The target was a TIGR02453 family protein from Cytophagales.

Target sequence: MNLALILDFLRALAANNNKAWMDQHRADYHQARAEYTAFIAQLLRDASADLEPGLRGLSPSEVMFRINKNDRFQQSDEPYKRHMGAGIKPGGRHSPQAGYFIALQPDGETYVGAGRWMPEPQQLAGIRQEIHYNGAAFHAIRQHPELVHHFPHGLDQSQALKTAPKGYDKTDPDIEWLRLKSFFVWRSFSDADVRRPDFPARVLEAWQAAKPFVQFLNEAMTGE

Starting minibinder: MRFKLEDDEYESSGRSNIRYFESFLKRNGLIPSSDEEFDRLFEEFLDYGYEGLSWDEIIKKIRR

A model of the two together, with the target as the first chain:
Amino acid sequence: MNLALILDFLRALAANNNKAWMDQHRADYHQARAEYTAFIAQLLRDASADLEPGLRGLSPSEVMFRINKNDRFQQSDEPYKRHMGAGIKPGGRHSPQAGYFIALQPDGETYVGAGRWMPEPQQLAGIRQEIHYNGAAFHAIRQHPELVHHFPHGLDQSQALKTAPKGYDKTDPDIEWLRLKSFFVWRSFSDADVRRPDFPARVLEAWQAAKPFVQFLNEAMTGE
Amino acid sequence: MRFKLEDDEYESSGRSNIRYFESFLKRNGLIPSSDEEFDRLFEEFLDYGYEGLSWDEIIKKIRR
Repeated sequence: MNLALILDFLRALAANNNKAWMDQHRADYHQARAEYTAFIAQLLRDASADLEPGLRGLSPSEVMFRINKNDRFQQSDEPYKRHMGAGIKPGGRHSPQAGYFIALQPDGETYVGAGRWMPEPQQLAGIRQEIHYNGAAFHAIRQHPELVHHFPHGLDQSQALKTAPKGYDKTDPDIEWLRLKSFFVWRSFSDADVRRPDFPARVLEAWQAAKPFVQFLNEAMTGE
Repeated sequence: MRFKLEDDEYESSGRSNIRYFESFLKRNGLIPSSDEEFDRLFEEFLDYGYEGLSWDEIIKKIRR
């Protein structure tokens, strides 16, 4: 697999983000996509062995996202994404559970993450109950040295309610976490990091550090 | 850099939210007049759900 080729293609696409250019460079796209598919296949093999046994038997096509934008909620003049992404979890990218994520994007914008975006309101209620009644476990996971080492910014807080959710007091010591609408950690990797021969192993290490957080979320969402 | 999901990546993670909203629409006899109205009502539905409101409470907010 050649990750530098993927980054080079995505950089060219970002500079020429239109259908005419893509149609003229369709062969280059298919080559970059084939390299990405090989990379995701390697990650699935490694993760099914050393992270999540439930990933066994998943194909890259079940976890990889399309290059085309689907701008239902956000309008854009660019028909194509600036990254190649995957959502890696049991049941594939559409599974309604917490999982692991990667997107290759040039110029230091590659990201790796784990968690649950926009859970169903019932799932979110379950997560809030677990934080409220099992806060010691939540904070031990959130503050674990391995998680902090790999994800130094902690849980993302950009998507939070402005007020306390119904049934929780605004003075609750955990209110900042109870207000979150999504629960995930993420970090970036530089282009130099992506080019390292051990980059797939570094991705797996970051995901392994987040596994207790993913498990906490999945248990919380099912423990109604 | 800010973390950003594309719309279909967002939808993939929250795909069940759209189906959940469609069930809410059917049970309350709501038929959005356009894709724009669908999207607006979906955002309101989800925001109220994240605030902790029940479907009965949400329908009162939407039907004002």

All structures were computer models, and all effects on binding were predicted by scoring them, not measured.

## Step 1: F3V/K4Q/F42K

The binder variant F3V/K4Q/F42K was inferior by the score to the start, which remained the current lead. In the binder's first helix, F3 had rested against target Y111, W117, F184 and W186, while K4 made only glancing contact. F42, in its second helix, had met target F73. The variant could not be placed reliably, and no single replacement could be blamed.

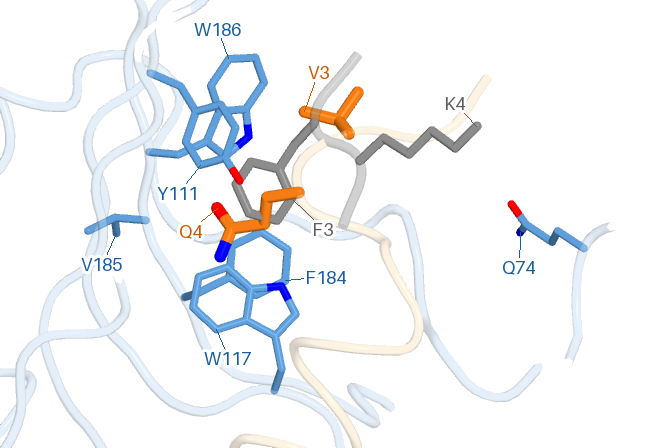
F3V/K4Q superimposed on the earlier pose, with old side chains gray, new ones orange and target residues, including Y111, W117, F184 and W186, blue. These views use one predicted model apiece and draw its polar contacts as dashes; a bond that most other predictions lack is treated as absent in the text.

## Step 2: F3Y/K4Q/Y50E

F3Y/K4Q/Y50E also proved inferior. Binder position 3 stayed aromatic, but the second helix lost Y50, which had lain against target M118, P121, L124 and K181 and hydrogen-bonded to the backbone of M118 and P119. No dependable pose emerged, and the three effects could not be separated.

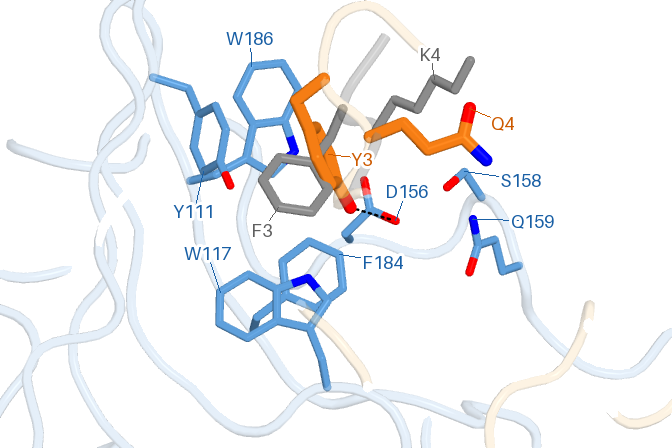
F3Y/K4Q beside target Y111, W117, F184 and W186.

## Step 3: N17E

N17E gave an inferior score. Binder N17 had touched target E120 and hydrogen-bonded to the backbone of target M118. Glutamate lacks the amide's hydrogen-bond donor and would bring a negative charge near E120. Either could explain the result, although the variant's placement was uncertain.

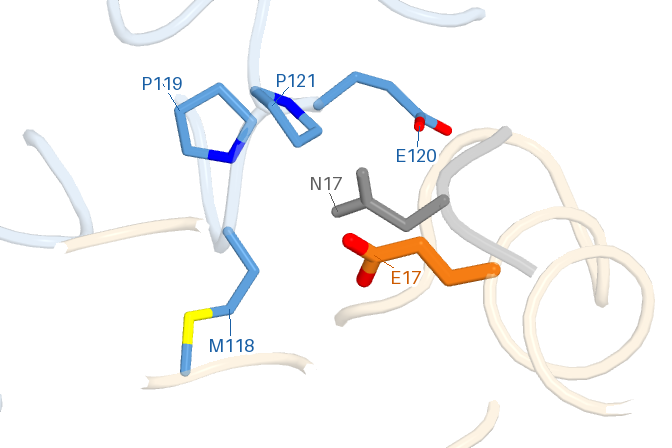
N17E with target M118, P119, E120 and P121.

## Step 4: Y50E

On its own, Y50E was inferior to the current lead. The model offered no trustworthy pose, but the tyrosine's contacts suggested a reason. Glutamate could neither cover target M118, P121 and L124 as a ring does nor donate a hydrogen bond to the adjoining backbone.

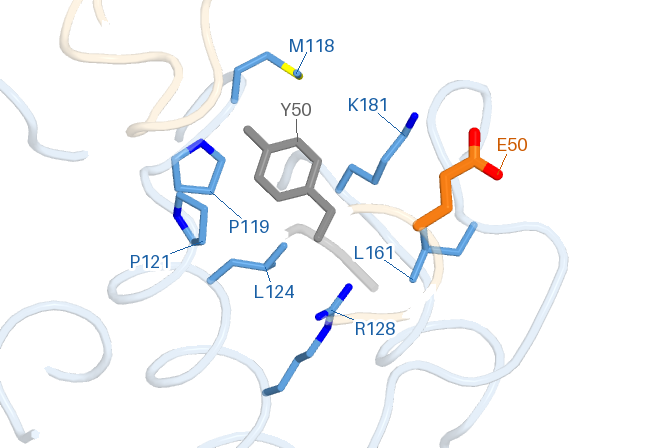
Y50E superimposed on the earlier pose, among target M118, P119, P121, L124 and K181.

## Step 5: F3R/Y20L

F3R/Y20L was far superior by the score and became the current lead. Binder R3 left the aromatic cluster that F3 had occupied and merely brushed target Q74. Binder L20 lay against target E120, whereas Y20 had met P121, and binder Y50 lost its hydrogen bond to target M118. These contacts did not explain so large a gain, but a ring at position 3 was evidently dispensable.

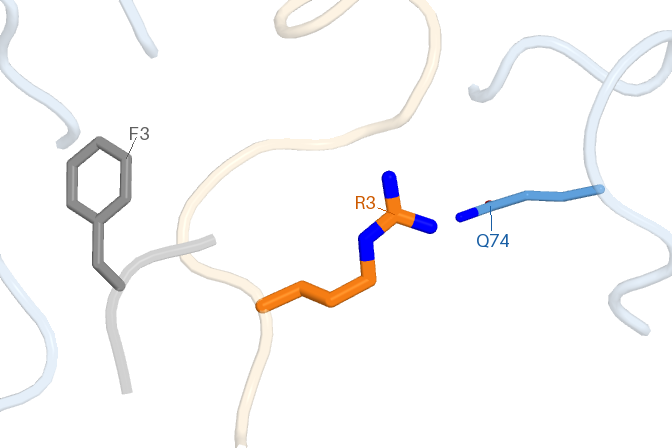
F3R near target Q74, with the old binder superimposed on the new pose.

## Step 6: R2L/S16V/G49R

The score placed R2L/S16V/G49R as far inferior. Binder R2 had formed a salt bridge with target E109, and binder S16 a hydrogen bond with target E120. In a different pose, L2 and V16 met target F184 and F73 respectively, while binder R49 found no lasting partner. Losing the polar pairings may have unsettled the earlier orientation.

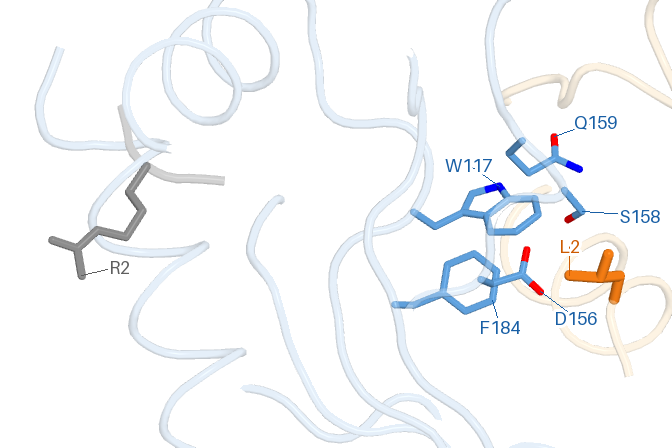
R2L near target W117 and F184, with the old binder superimposed on the new pose.

## Step 7: S23E

S23E was superior and was carried forward. Neither side chain at this first-helix position held a consistent target contact, but the pose shifted. Binder M1 gained contact with target W186, and binder K4 with target H83 and the E109 backbone, while binder E6 left target K69, K81 and H83. The benefit was presumably indirect.

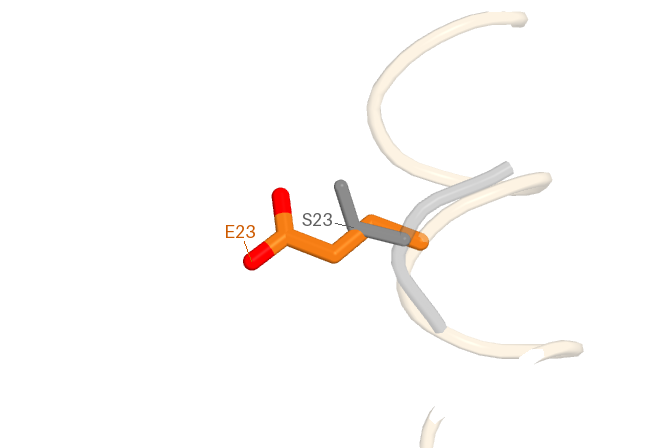
S23E, with no target residue near enough to be drawn.

## Step 8: K4S/E9Y/L20Y

K4S/E9Y/L20Y earned a superior score and took over as the current lead. Binder S4 kept the lysine's contacts with target H83, Q105 and Y111 but not A103 or E109. Binder Y9 met target F73 and M118, where glutamate had met W117 and M118. The restored binder Y20 spanned target E120, P121 and Q122. The rings may have covered the surface more fully, though no replacement was tested alone.

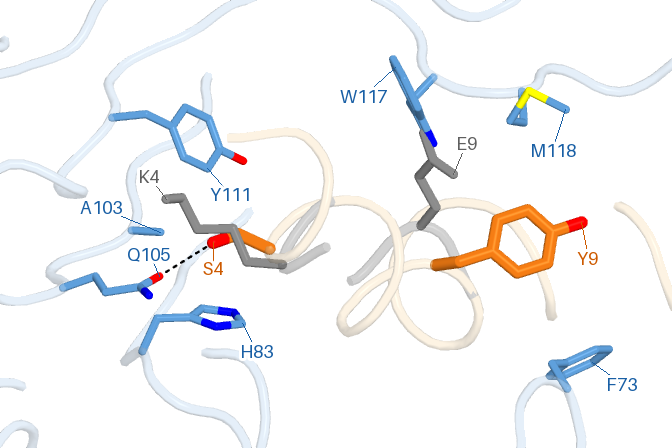
K4S/E9Y with target F73, H83, Q105, Y111 and M118.

## Step 9: D7E

D7E was inferior by the score. Binder D7 had sat against target K81 and H83. The longer glutamate kept K81 but left H83, reaching target F73 and hydrogen-bonding to the N70 backbone. Binder M1 and S4 both lost target Y111, so the extra methylene may have drawn the start of the helix out of position.

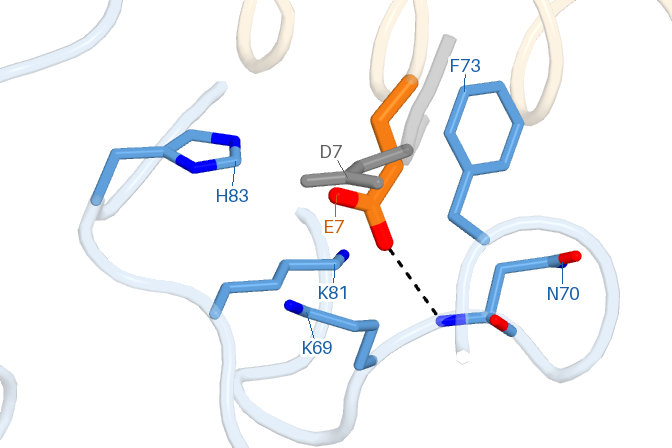
D7E among target N70, F73, K81 and H83.

## Step 10: D8Q/I18L

With D8Q/I18L, the design was far inferior. Binder D8 had made a salt bridge with target K81 and a hydrogen bond with H83. The neutral glutamine bonded instead to target Y111 and the A86 backbone. Binder L18 retained the isoleucine's contact with target F73 and added R72. The lost charge pair seemed the likelier cause, but it was not isolated.

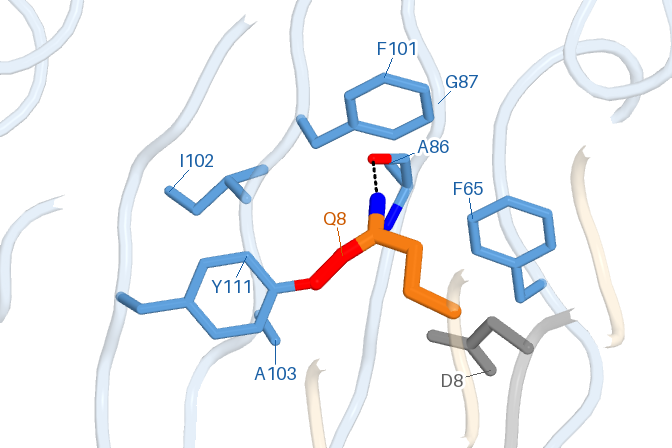
D8Q with target F65, A86, F101 and Y111.

## Step 11: Y50K/E57W

Y50K/E57W scored as far inferior to the current lead. It removed both the binder ring seated among target M118, P121 and L124 and the third helix's salt bridge to target K166, and no reliable arrangement was found. Together with Y50E, this suggested that neither charge substituted for the tyrosine, although E57W could have contributed.

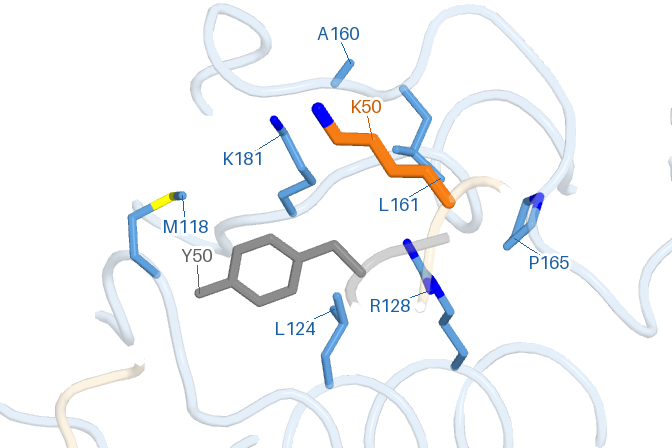
Y50K superimposed on the earlier pose, near target M118, L124, R128 and K181.

## Step 12: R2K

R2K left the score essentially unchanged and was not retained. Binder R2 had only grazed target S158, whereas lysine formed a salt bridge with target E109 and lay against Y111 and W186. Binder M1 lost those same two rings, and binder S4 its hydrogen bond to target Q105, so gains and losses may have cancelled.

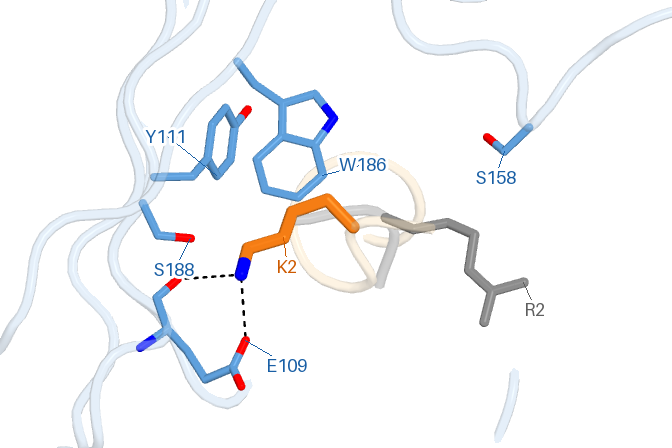
R2K beside target E109, Y111, S158 and W186.

## Step 13: L5K/E11I/Y20S

L5K/E11I/Y20S was far inferior by the score. Binder L5 had nestled against target Y111, W117 and F184, and binder Y20 against target E120 through Q122. Binder E11 had made salt bridges with target K81 and R93 and a hydrogen bond to the R66 backbone. The variant's pose was unresolved. A charge among the rings, a missing carboxylate and a shortened side chain were all plausible costs.

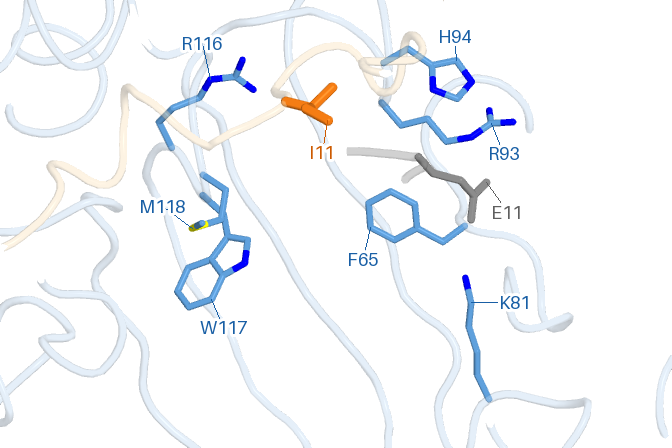
E11I superimposed on the earlier pose, near target F65, K81, R93 and H94.

## Step 14: S13A/R15L

S13A/R15L scored about level with the current lead, which stayed in place. Binder A13 gave up the serine's hydrogen bonds to target R116 and W117 and touched M118 instead. Binder L15 remained against target H94 without the arginine's hydrogen bond. Nonpolar contact apparently compensated, or those bonds had contributed little.

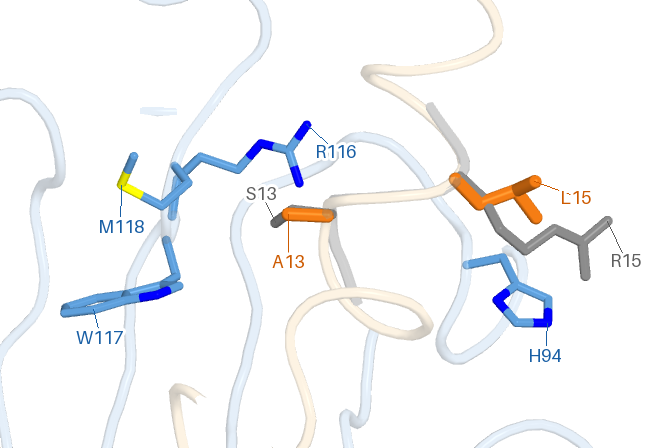
S13A/R15L with target H94, R116, W117 and M118.

## Step 15: D7L/D8A/L46Y

A far inferior score followed D7L/D8A/L46Y. Binder L7 exchanged target K81 for Q74, while binder A8 lost the salt bridge to K81 and scarcely reached target F65 and H83. Binder Y46 met target P121, as leucine had. As in step 10, the decline accompanied loss of the D8 carboxylate, which implicated it without proving the cause.

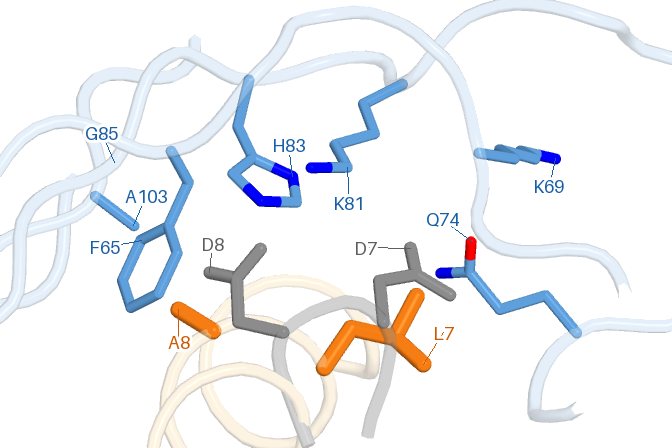
D7L/D8A among target F65, Q74, K81 and H83.

## Step 16: E51V

E51V made no appreciable difference to the score and was not adopted. Binder position 51 bonded to target K166 backbone to backbone, and valine preserved that link, which probably explained the tolerance.

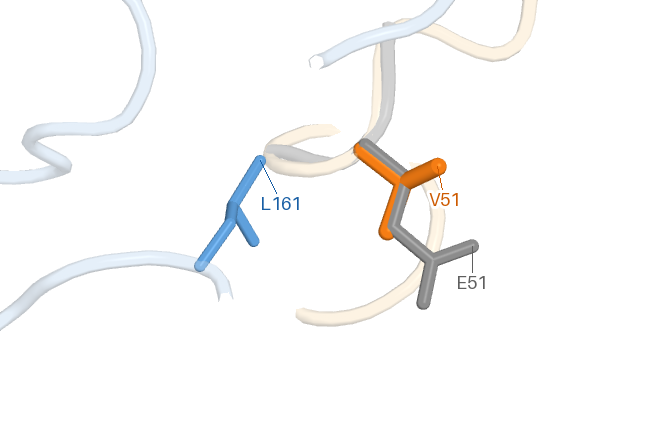
E51V near target L161.

## What the predictions favored

The best design carried F3R/K4S/E9Y/S23E, with position 20 back to tyrosine. It was far superior to the start by the score, and its interface was modelled with confidence.

Final minibinder: MRRSLEDDYYESSGRSNIRYFEEFLKRNGLIPSSDEEFDRLFEEFLDYGYEGLSWDEIIKKIRR

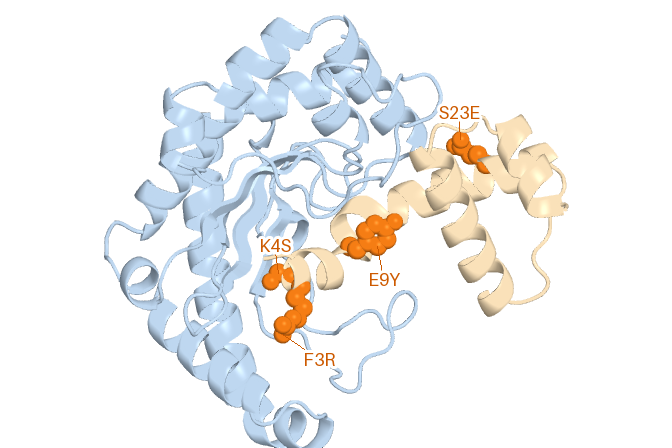
The final complex, with the target pale blue, the binder pale orange and side chains that differ from the start as orange spheres.

Along the binder's first helix, the predictions favored acids at positions 8 and 11, facing the basic patch of target K81 and R93, and a nonpolar residue at 5 against target Y111, W117 and F184. Tyrosines at 9 and 20 and a small polar residue at 16 also appeared suitable. All of these preferences were inferred from combined replacements. Single replacements favored aspartate over glutamate at 7, asparagine over glutamate at 17, and glutamate over serine at 23.

In the binder's second helix, the predictions favored tyrosine at 50, which joined packing to hydrogen bonds with the target backbone around M118. Binder positions 2, 13, 15 and 51 tolerated some change, and position 3 needed no ring. The changes to avoid, for predicted binding, were a charge at 50, glutamate at 7 or 17, and probably any loss of the acids facing target K81.